# Mutating a nanobody against a Kribbella Lrp/AsnC domain

The target is an Lrp/AsnC ligand binding domain-containing protein from Kribbella, and the sequence used may be a single domain of it.

Target sequence: MGTVSTSTRLRSAGRPVAAWVRLRPGPNQIPKIVALAERTPEVVECHRISGEDCFLIRVQVAEIAALETVLDNFQVHGQTTSSFVVSTPVPPRSVPLSAG

Starting nanobody (VHH): QVKLQESGGGLVQPGGSLRLSCASSVPVSSFDAMGWYRQAPGKQRELVAGILRMGITMYADSVKGRFTISRDDAKNTVFLQMNSLTTEDTAVYYCNAQLIRGGRIYSYWGQGTQVTVSS

Co-folded model of the target and the binder:
Amino acid sequence: MGTVSTSTRLRSAGRPVAAWVRLRPGPNQIPKIVALAERTPEVVECHRISGEDCFLIRVQVAEIAALETVLDNFQVHGQTTSSFVVSTPVPPRSVPLSAG
Amino acid sequence: QVKLQESGGGLVQPGGSLRLSCASSVPVSSFDAMGWYRQAPGKQRELVAGILRMGITMYADSVKGRFTISRDDAKNTVFLQMNSLTTEDTAVYYCNAQLIRGGRIYSYWGQGTQVTVSS
């Protein structure tokens, strides 16, 4: 019963797997969360939002296992709730200029 | 040393159900993630469902609501419950386990189990 193994770099350029992470900070953790997000290459967006889960973080990775590592690092600083991105019907885009 | 063995495939009519099993020679809790991939003839292998060590699950759009991945640590087994099957689900289904060590993601693959949905 053969099991084939392969490997790839944790931080490869292709990142087809995406998740949104909501994070409720622990006491005095906000600066640490910001610093972690800034130094984590898998994080492509990080927003402060209203409510108790006040960080909204977008993560993109090469393989599903890499999400576990990223989530573990953030869980030190608060409570996380994570959702995989199943589709992106409207990709990120600029706001139209003719708002008037 | 890591060995993954799929079972539970077979022939089923449209609308039917199958449950795939993936038995592991090492504790399934030791992996950072496990999942099911499938490959139909002439197509690229695609992720069907995944489960992280912490229990978070993900599904391809085409199977969401019909398939359920689960992990039983006591049985060292990951399952894929497949309901409401269509002919488009016909493929070889592969169990996959992933482990991060030393900055690399190691993937381990089973040999695959055939699922055929036909009337």

The site combines an extended N-terminal segment (target M1 to L10), a helix and the residue before it (E63 to Q75), and a strand running into a loop (T81 to V86). The binder starts with CDR3 along the N-terminal segment and CDR2 against the helix and strand. Numbering is sequential along each chain, with no antibody scheme applied.

Every structure and outcome here is computed, and none is measured. Each mutant is compared with the baseline, the best design up to that point.

## M54S and M58I

With M54S and M58I, predicted affinity for the target worsens. In CDR2, serine 54 keeps methionine's backbone hydrogen bond to target E68 and adds another, but gives up packing on E68 and L71. Isoleucine 58 extends its contacts from target F84 to S82 and S83, while binder I105 stops packing on target T8. This mixture does not clearly explain the decline, and the starting design remains the baseline.

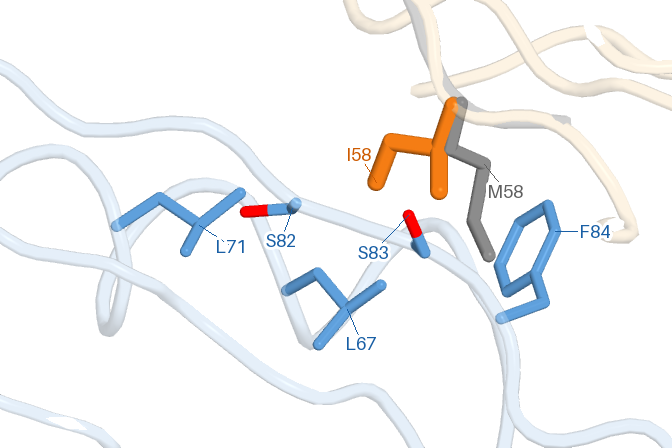
M58I near target S82, S83 and F84, with the old binder laid onto the new pose; in all close-ups the old side chain is gray, the new one orange and target residues blue. Each close-up shows one of several predicted models, with close polar atoms joined by dashes; the text goes by what most predictions agree on, which may be fewer bonds.

## M58I and G103D

Carrying M58I and G103D, the binder is expected to attach more firmly. Isoleucine 58 now touches target I64 as well as F84, a hydrophobic pair that plausibly suits a branched aliphatic side chain. In CDR3, aspartate 103 preserves glycine's backbone hydrogen bond with target L10, and elsewhere binder W109 gains a hydrogen bond to target T6. The gain cannot be divided between the mutations, and both enter the baseline.

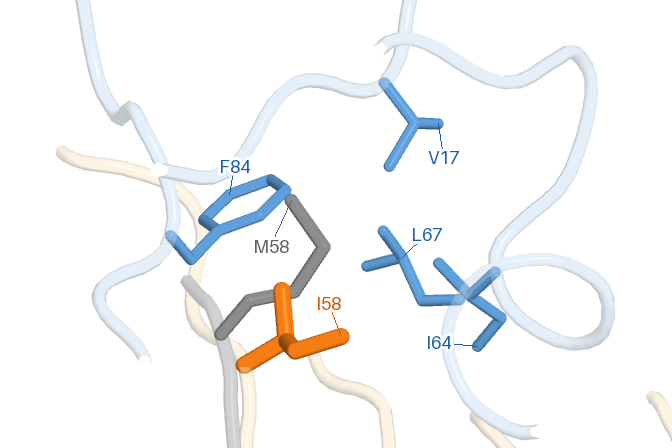
M58I with target V17, I64, L67 and F84.

## Q98H and D103Y

With Q98H and D103Y in place, the binder is predicted to fall far short of the baseline. The model cannot place it reliably, so there are no new contacts to read. Glutamine 98 in CDR3 donates or accepts hydrogen bonds at target E63 and the A65 backbone, a geometry that a rigid histidine ring may not reproduce. The bulky tyrosine could also be responsible. Neither is kept.

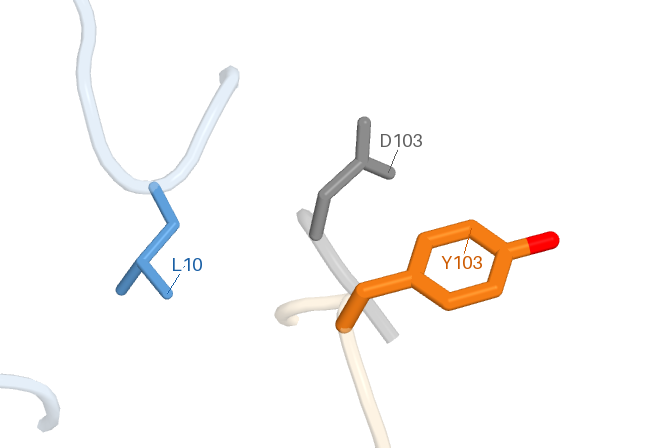
D103Y beside target L10, with the mutant laid onto the earlier design's pose.

## I56R and Y106F

Under I56R and Y106F, the modelled interaction is disfavoured. Isoleucine 56 in CDR2 only grazes the target, whereas arginine packs on target L71, forms a salt bridge with D72 and hydrogen bonds to Q75. Phenylalanine 106 in CDR3 rests on target S7 as tyrosine does. Binder D32, R53 and M54 each lose some packing on the helix, although framework residues gain contacts. Attractive local bonds evidently do not guarantee a better whole, and the baseline stands.

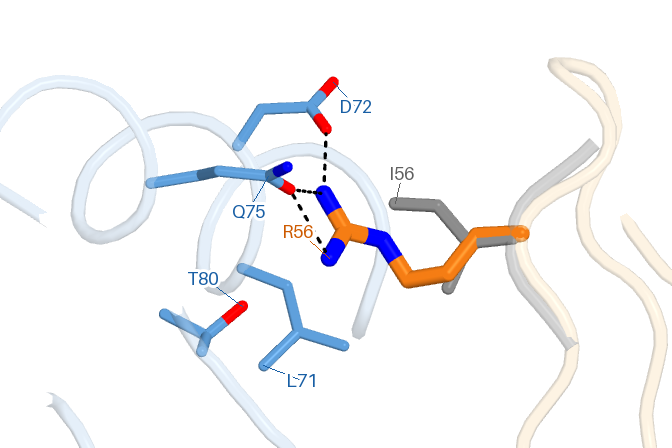
I56R with target L71, D72 and Q75, with the old binder laid onto the new pose.

## M54Y and Q98I

With M54Y and Q98I, predicted affinity drops sharply, and no dependable complex emerges. An isoleucine side chain cannot make glutamine's hydrogen bonds to target E63 and A65, and tyrosine may crowd the helix where methionine 54 lies along target E68, L71, D72 and Q75. Either could account for the loss, and both are discarded.

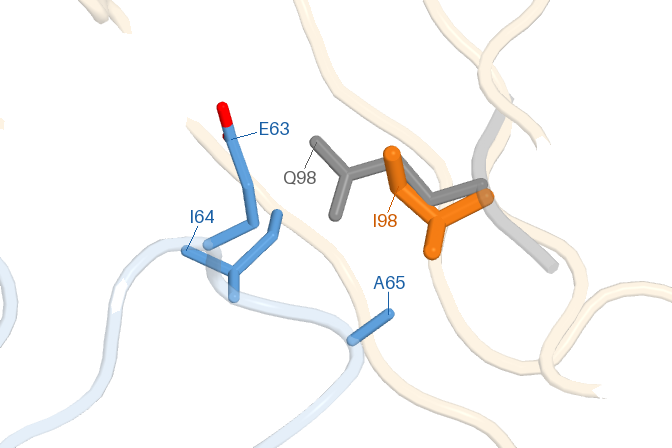
Q98I near target E63, I64 and A65, with the mutant laid onto the earlier design's pose.

## I56R and Q98N

Carrying I56R and Q98N, the binder is predicted to hold the target more firmly. Arginine again reaches target L71, D72 and Q75. Asparagine, one methylene shorter than glutamine, keeps the hydrogen bonds to target E63 and the A65 backbone and adds one to the I64 backbone. The first turn of a helix exposes backbone NH groups, which a short amide is well suited to engage.

Since I56R also appears in a mutant that fares worse, Q98N may be the difference, but neither is tested alone. Both join the baseline.

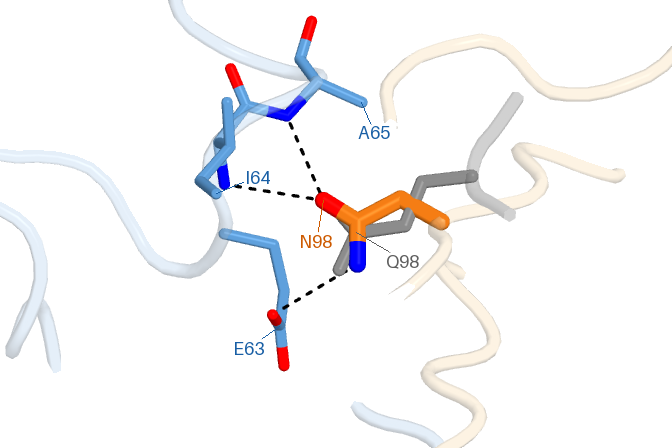
Q98N with target E63, I64 and A65.

## M54S

With M54S alone, the binder appears in the model to outbind the baseline. Serine retains the backbone hydrogen bond to target E68 and replaces methionine's packing with a second hydrogen bond. Binder R53 also gains a backbone hydrogen bond to E68, and R56 a salt bridge with it.

The smaller side chain probably lets CDR2 gather around this glutamate. M54S is part of a weaker mutant earlier, before R56 is present, so its benefit seems to depend on context. It is carried forward.

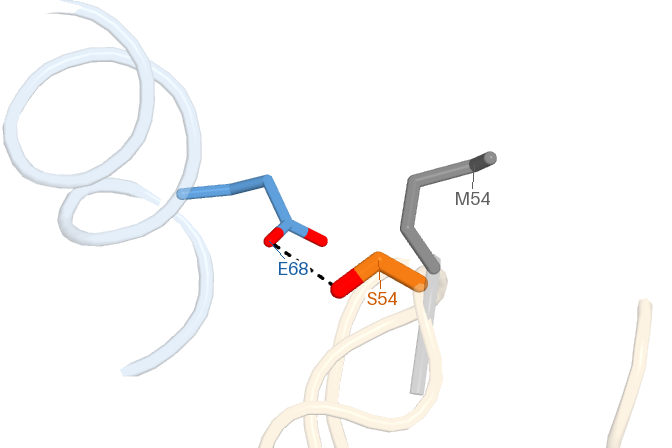
M54S with target E68.

## R56G and D103T

Under R56G and D103T, the predicted interaction is strongly disfavoured. Glycine removes the arginine's salt bridges with target E68 and D72. Threonine cannot replace the salt bridge that binder D103 makes with target R9 in this baseline. The binder docks differently, with T103 now at target L71 and Q75. These charge pairs may help to fix its orientation, though their separate roles are unresolved. The baseline is retained.

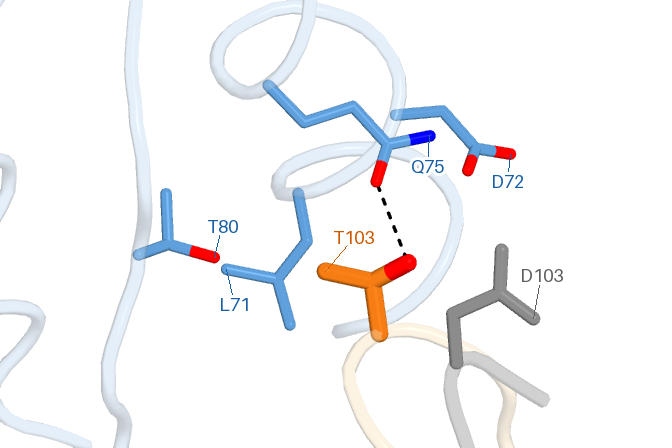
D103T with target L71, D72 and Q75, with the old binder laid onto the new pose.

## Y106F and Y108Q

With Y106F and Y108Q, predicted affinity is essentially maintained. Phenylalanine still packs on target S7, suggesting that the tyrosine hydroxyl adds little. Glutamine 108 in CDR3 keeps the packing on target T3 and S5 and adds a hydrogen bond to S5, while binder L4 loses its backbone hydrogen bond to T3. Neither mutation is adopted.

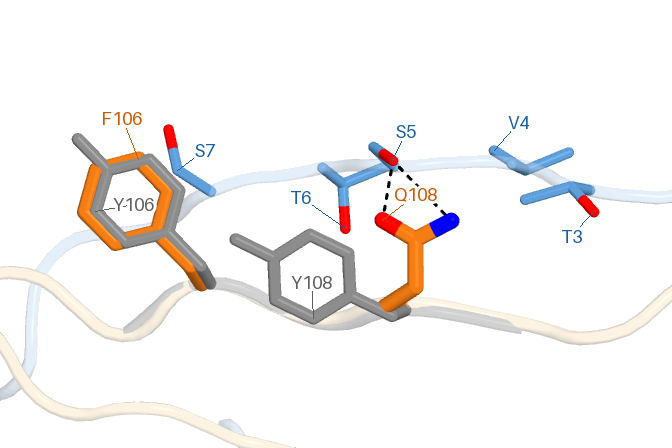
Y108Q and Y106F along target T3 to S7.

## R53K and N96K

Carrying R53K and N96K, the binder is expected to attach about as firmly as before. Position 53 in CDR2 holds target E68 through a backbone hydrogen bond, which survives the exchange for lysine. In CDR3, asparagine 96 scarcely meets the target, and lysine reaches target E63 to form a salt bridge. With no clear gain, the baseline is unchanged.

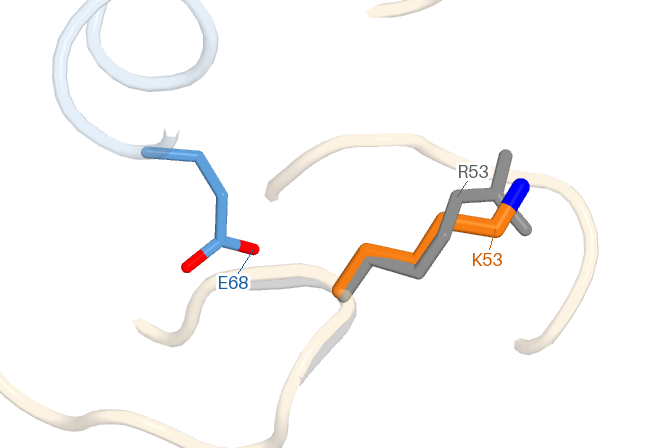
R53K with target E68.

## F31L and Y108Q

With F31L and Y108Q in place, the binder is predicted to roughly match the baseline. Position 31 in CDR1 makes no persistent target contact with either side chain. Glutamine 108 hydrogen bonds to target S5 and its backbone, but contacts with target T3 from both this position and binder L4 disappear. The changes may offset each other, and the mutant is set aside.

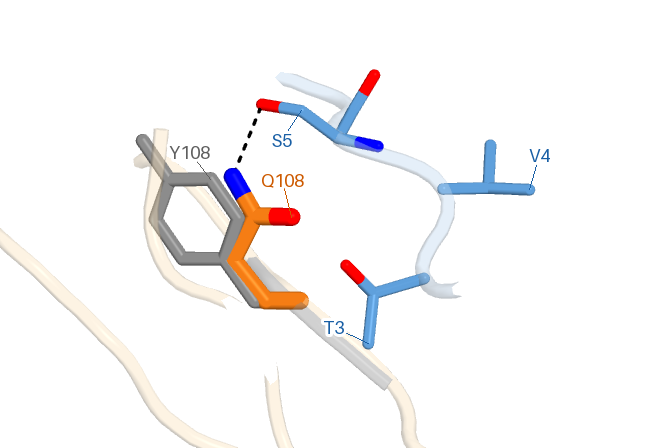
Y108Q with target T3, V4 and S5.

## N96K

Under N96K alone, the modelled interaction is largely unaffected. The salt bridge with target E63 forms again, and binder K64 stops packing on target S83. Binder N98 and S107 already hydrogen bond to E63, so another partner may barely repay the cost of desolvating a lysine. Asparagine stays.

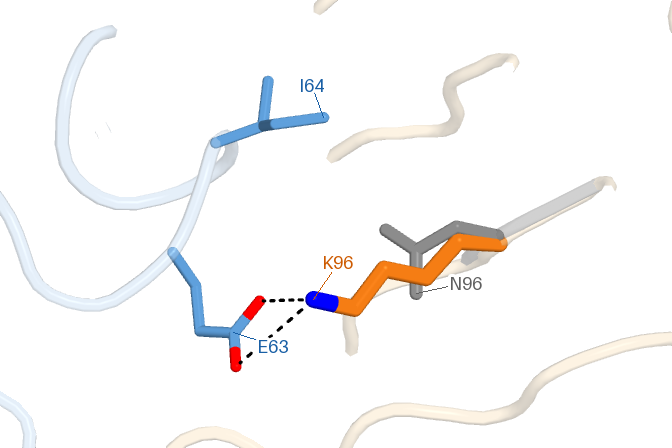
N96K with target E63 and I64.

## G35H and I105S

With G35H and I105S, predicted affinity worsens greatly, and the binder finds no trustworthy placement. Glycine 35 in CDR1 lies just within reach of target I64, where histidine may not fit. Isoleucine 105 in CDR3 pairs its backbone with target T8 and packs on L10 and E63; serine would remove most of that nonpolar surface. The two explanations cannot be separated, and neither mutation is kept.

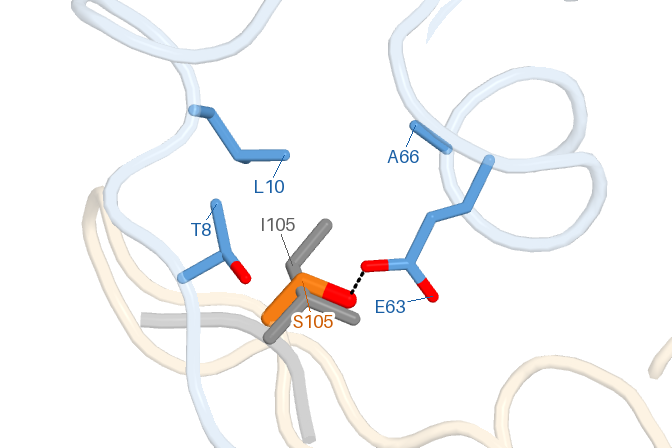
I105S with target T8, L10, E63 and A66.

## I100V

Carrying I100V, the binder is predicted to attach with about equal firmness. Isoleucine 100 in CDR3 packs on target A65, and valine, one carbon smaller, only brushes it. That extra contact seems to contribute little. The baseline keeps isoleucine.

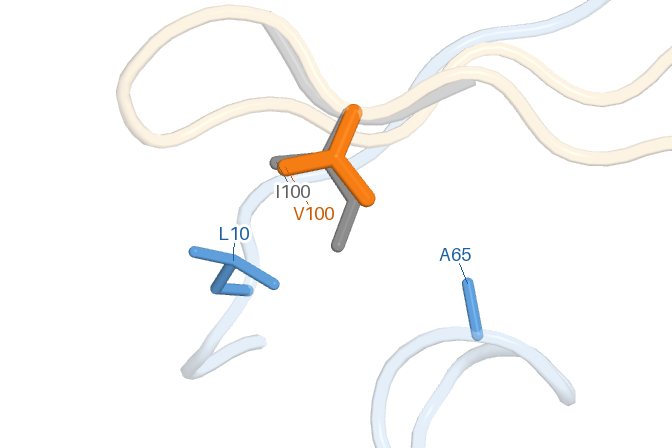
I100V with target L10 and A65.

## G50E and D103P

With G50E and D103P in place, the binder is predicted to underperform the baseline by a wide margin, and its position on the target is uncertain. Glutamate 50 would put bulk and charge where a CDR2 glycine lies close to hydrophobic target F84. Proline 103 removes the charge that pairs with target R9 and restricts the backbone that bonds to L10. Either may be disruptive, and both are dropped.

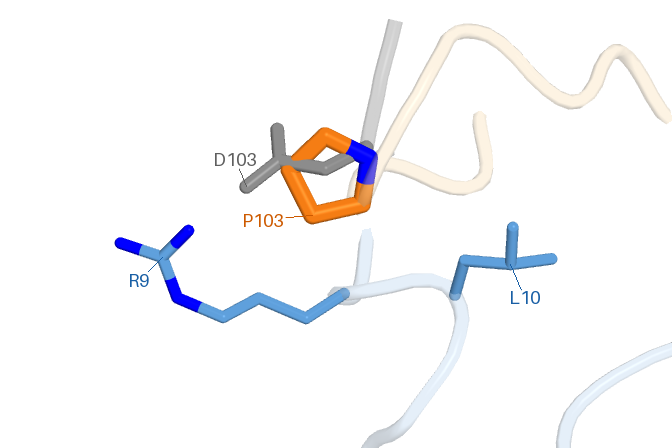
D103P near target R9 and L10, with the mutant laid onto the earlier design's pose.

## R104K and Y108D

Under R104K and Y108D, the computed interaction is about unchanged. Arginine 104 in CDR3 hydrogen bonds to target S7 and packs on S7 and T8, whereas lysine makes no lasting contact. Aspartate 108 trades packing on target T3 and S5 for a faint touch of V4. Binder D103 also loses its bonds to target R9 and L10. Relief of repulsion between binder R104 and target R9 might compensate, but the contacts do not really explain this tolerance. The baseline stays.

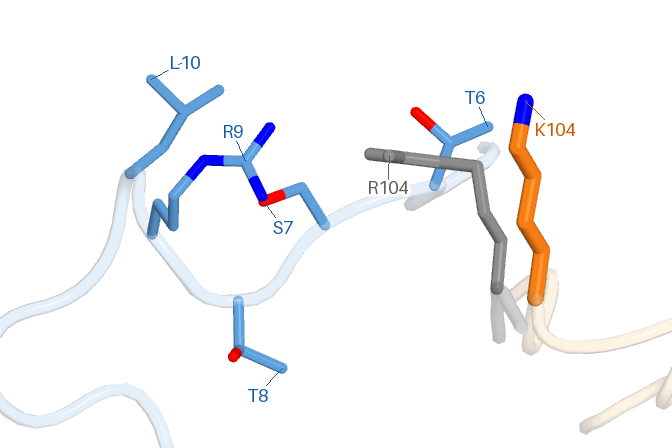
R104K beside target T6 to L10.

## What this target wants from a binder

The best design carries M54S, I56R, M58I, Q98N and G103D. It is predicted to bind far better than the start, with a confidently modelled interface.

Final sequence: QVKLQESGGGLVQPGGSLRLSCASSVPVSSFDAMGWYRQAPGKQRELVAGILRSGRTIYADSVKGRFTISRDDAKNTVFLQMNSLTTEDTAVYYCNANLIRGDRIYSYWGQGTQVTVSS

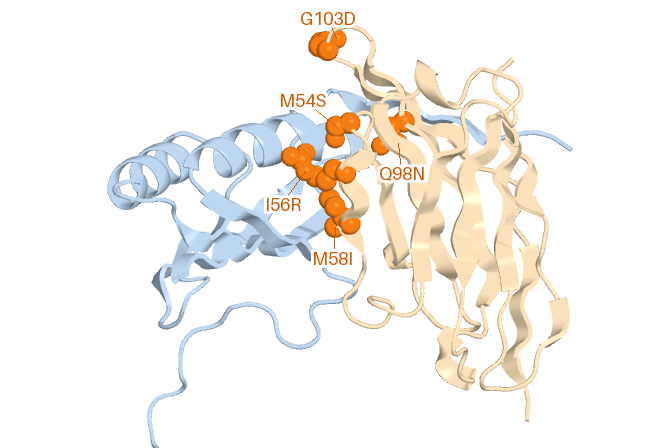
The final complex, with the target pale blue, the binder pale orange and side chains that differ from the start as orange spheres.

The predictions favor polar partners for the target helix: a short amide at binder 98 for target E63 and the I64 and A65 backbone, arginine at 56 for target E68 and D72, and, alongside that arginine, serine at 54 for E68. Only the serine's benefit is shown in isolation. Target I64 and F84 are covered by aliphatic side chains at binder 47, 52 and 58, with glycines nearby at 35 and 50.

Along the target's N-terminal segment, the modelled interface uses backbone pairing from binder 103, 105, 107 and 109, with isoleucine packing at 105. Aspartate at 103 complements target R9, although that salt bridge can be lost without a clear penalty. Binder positions 31, 53, 96, 100, 104, 106 and 108 tolerate the substitutions tried but offer no clear gain.

The predictions argue against larger residues at binder 35, 50 and 54, histidine or isoleucine at 98, glycine at 56, serine at 105, and tyrosine, threonine or proline at 103. Each warning comes from a double mutant, so it marks a risk whose individual cost is unknown.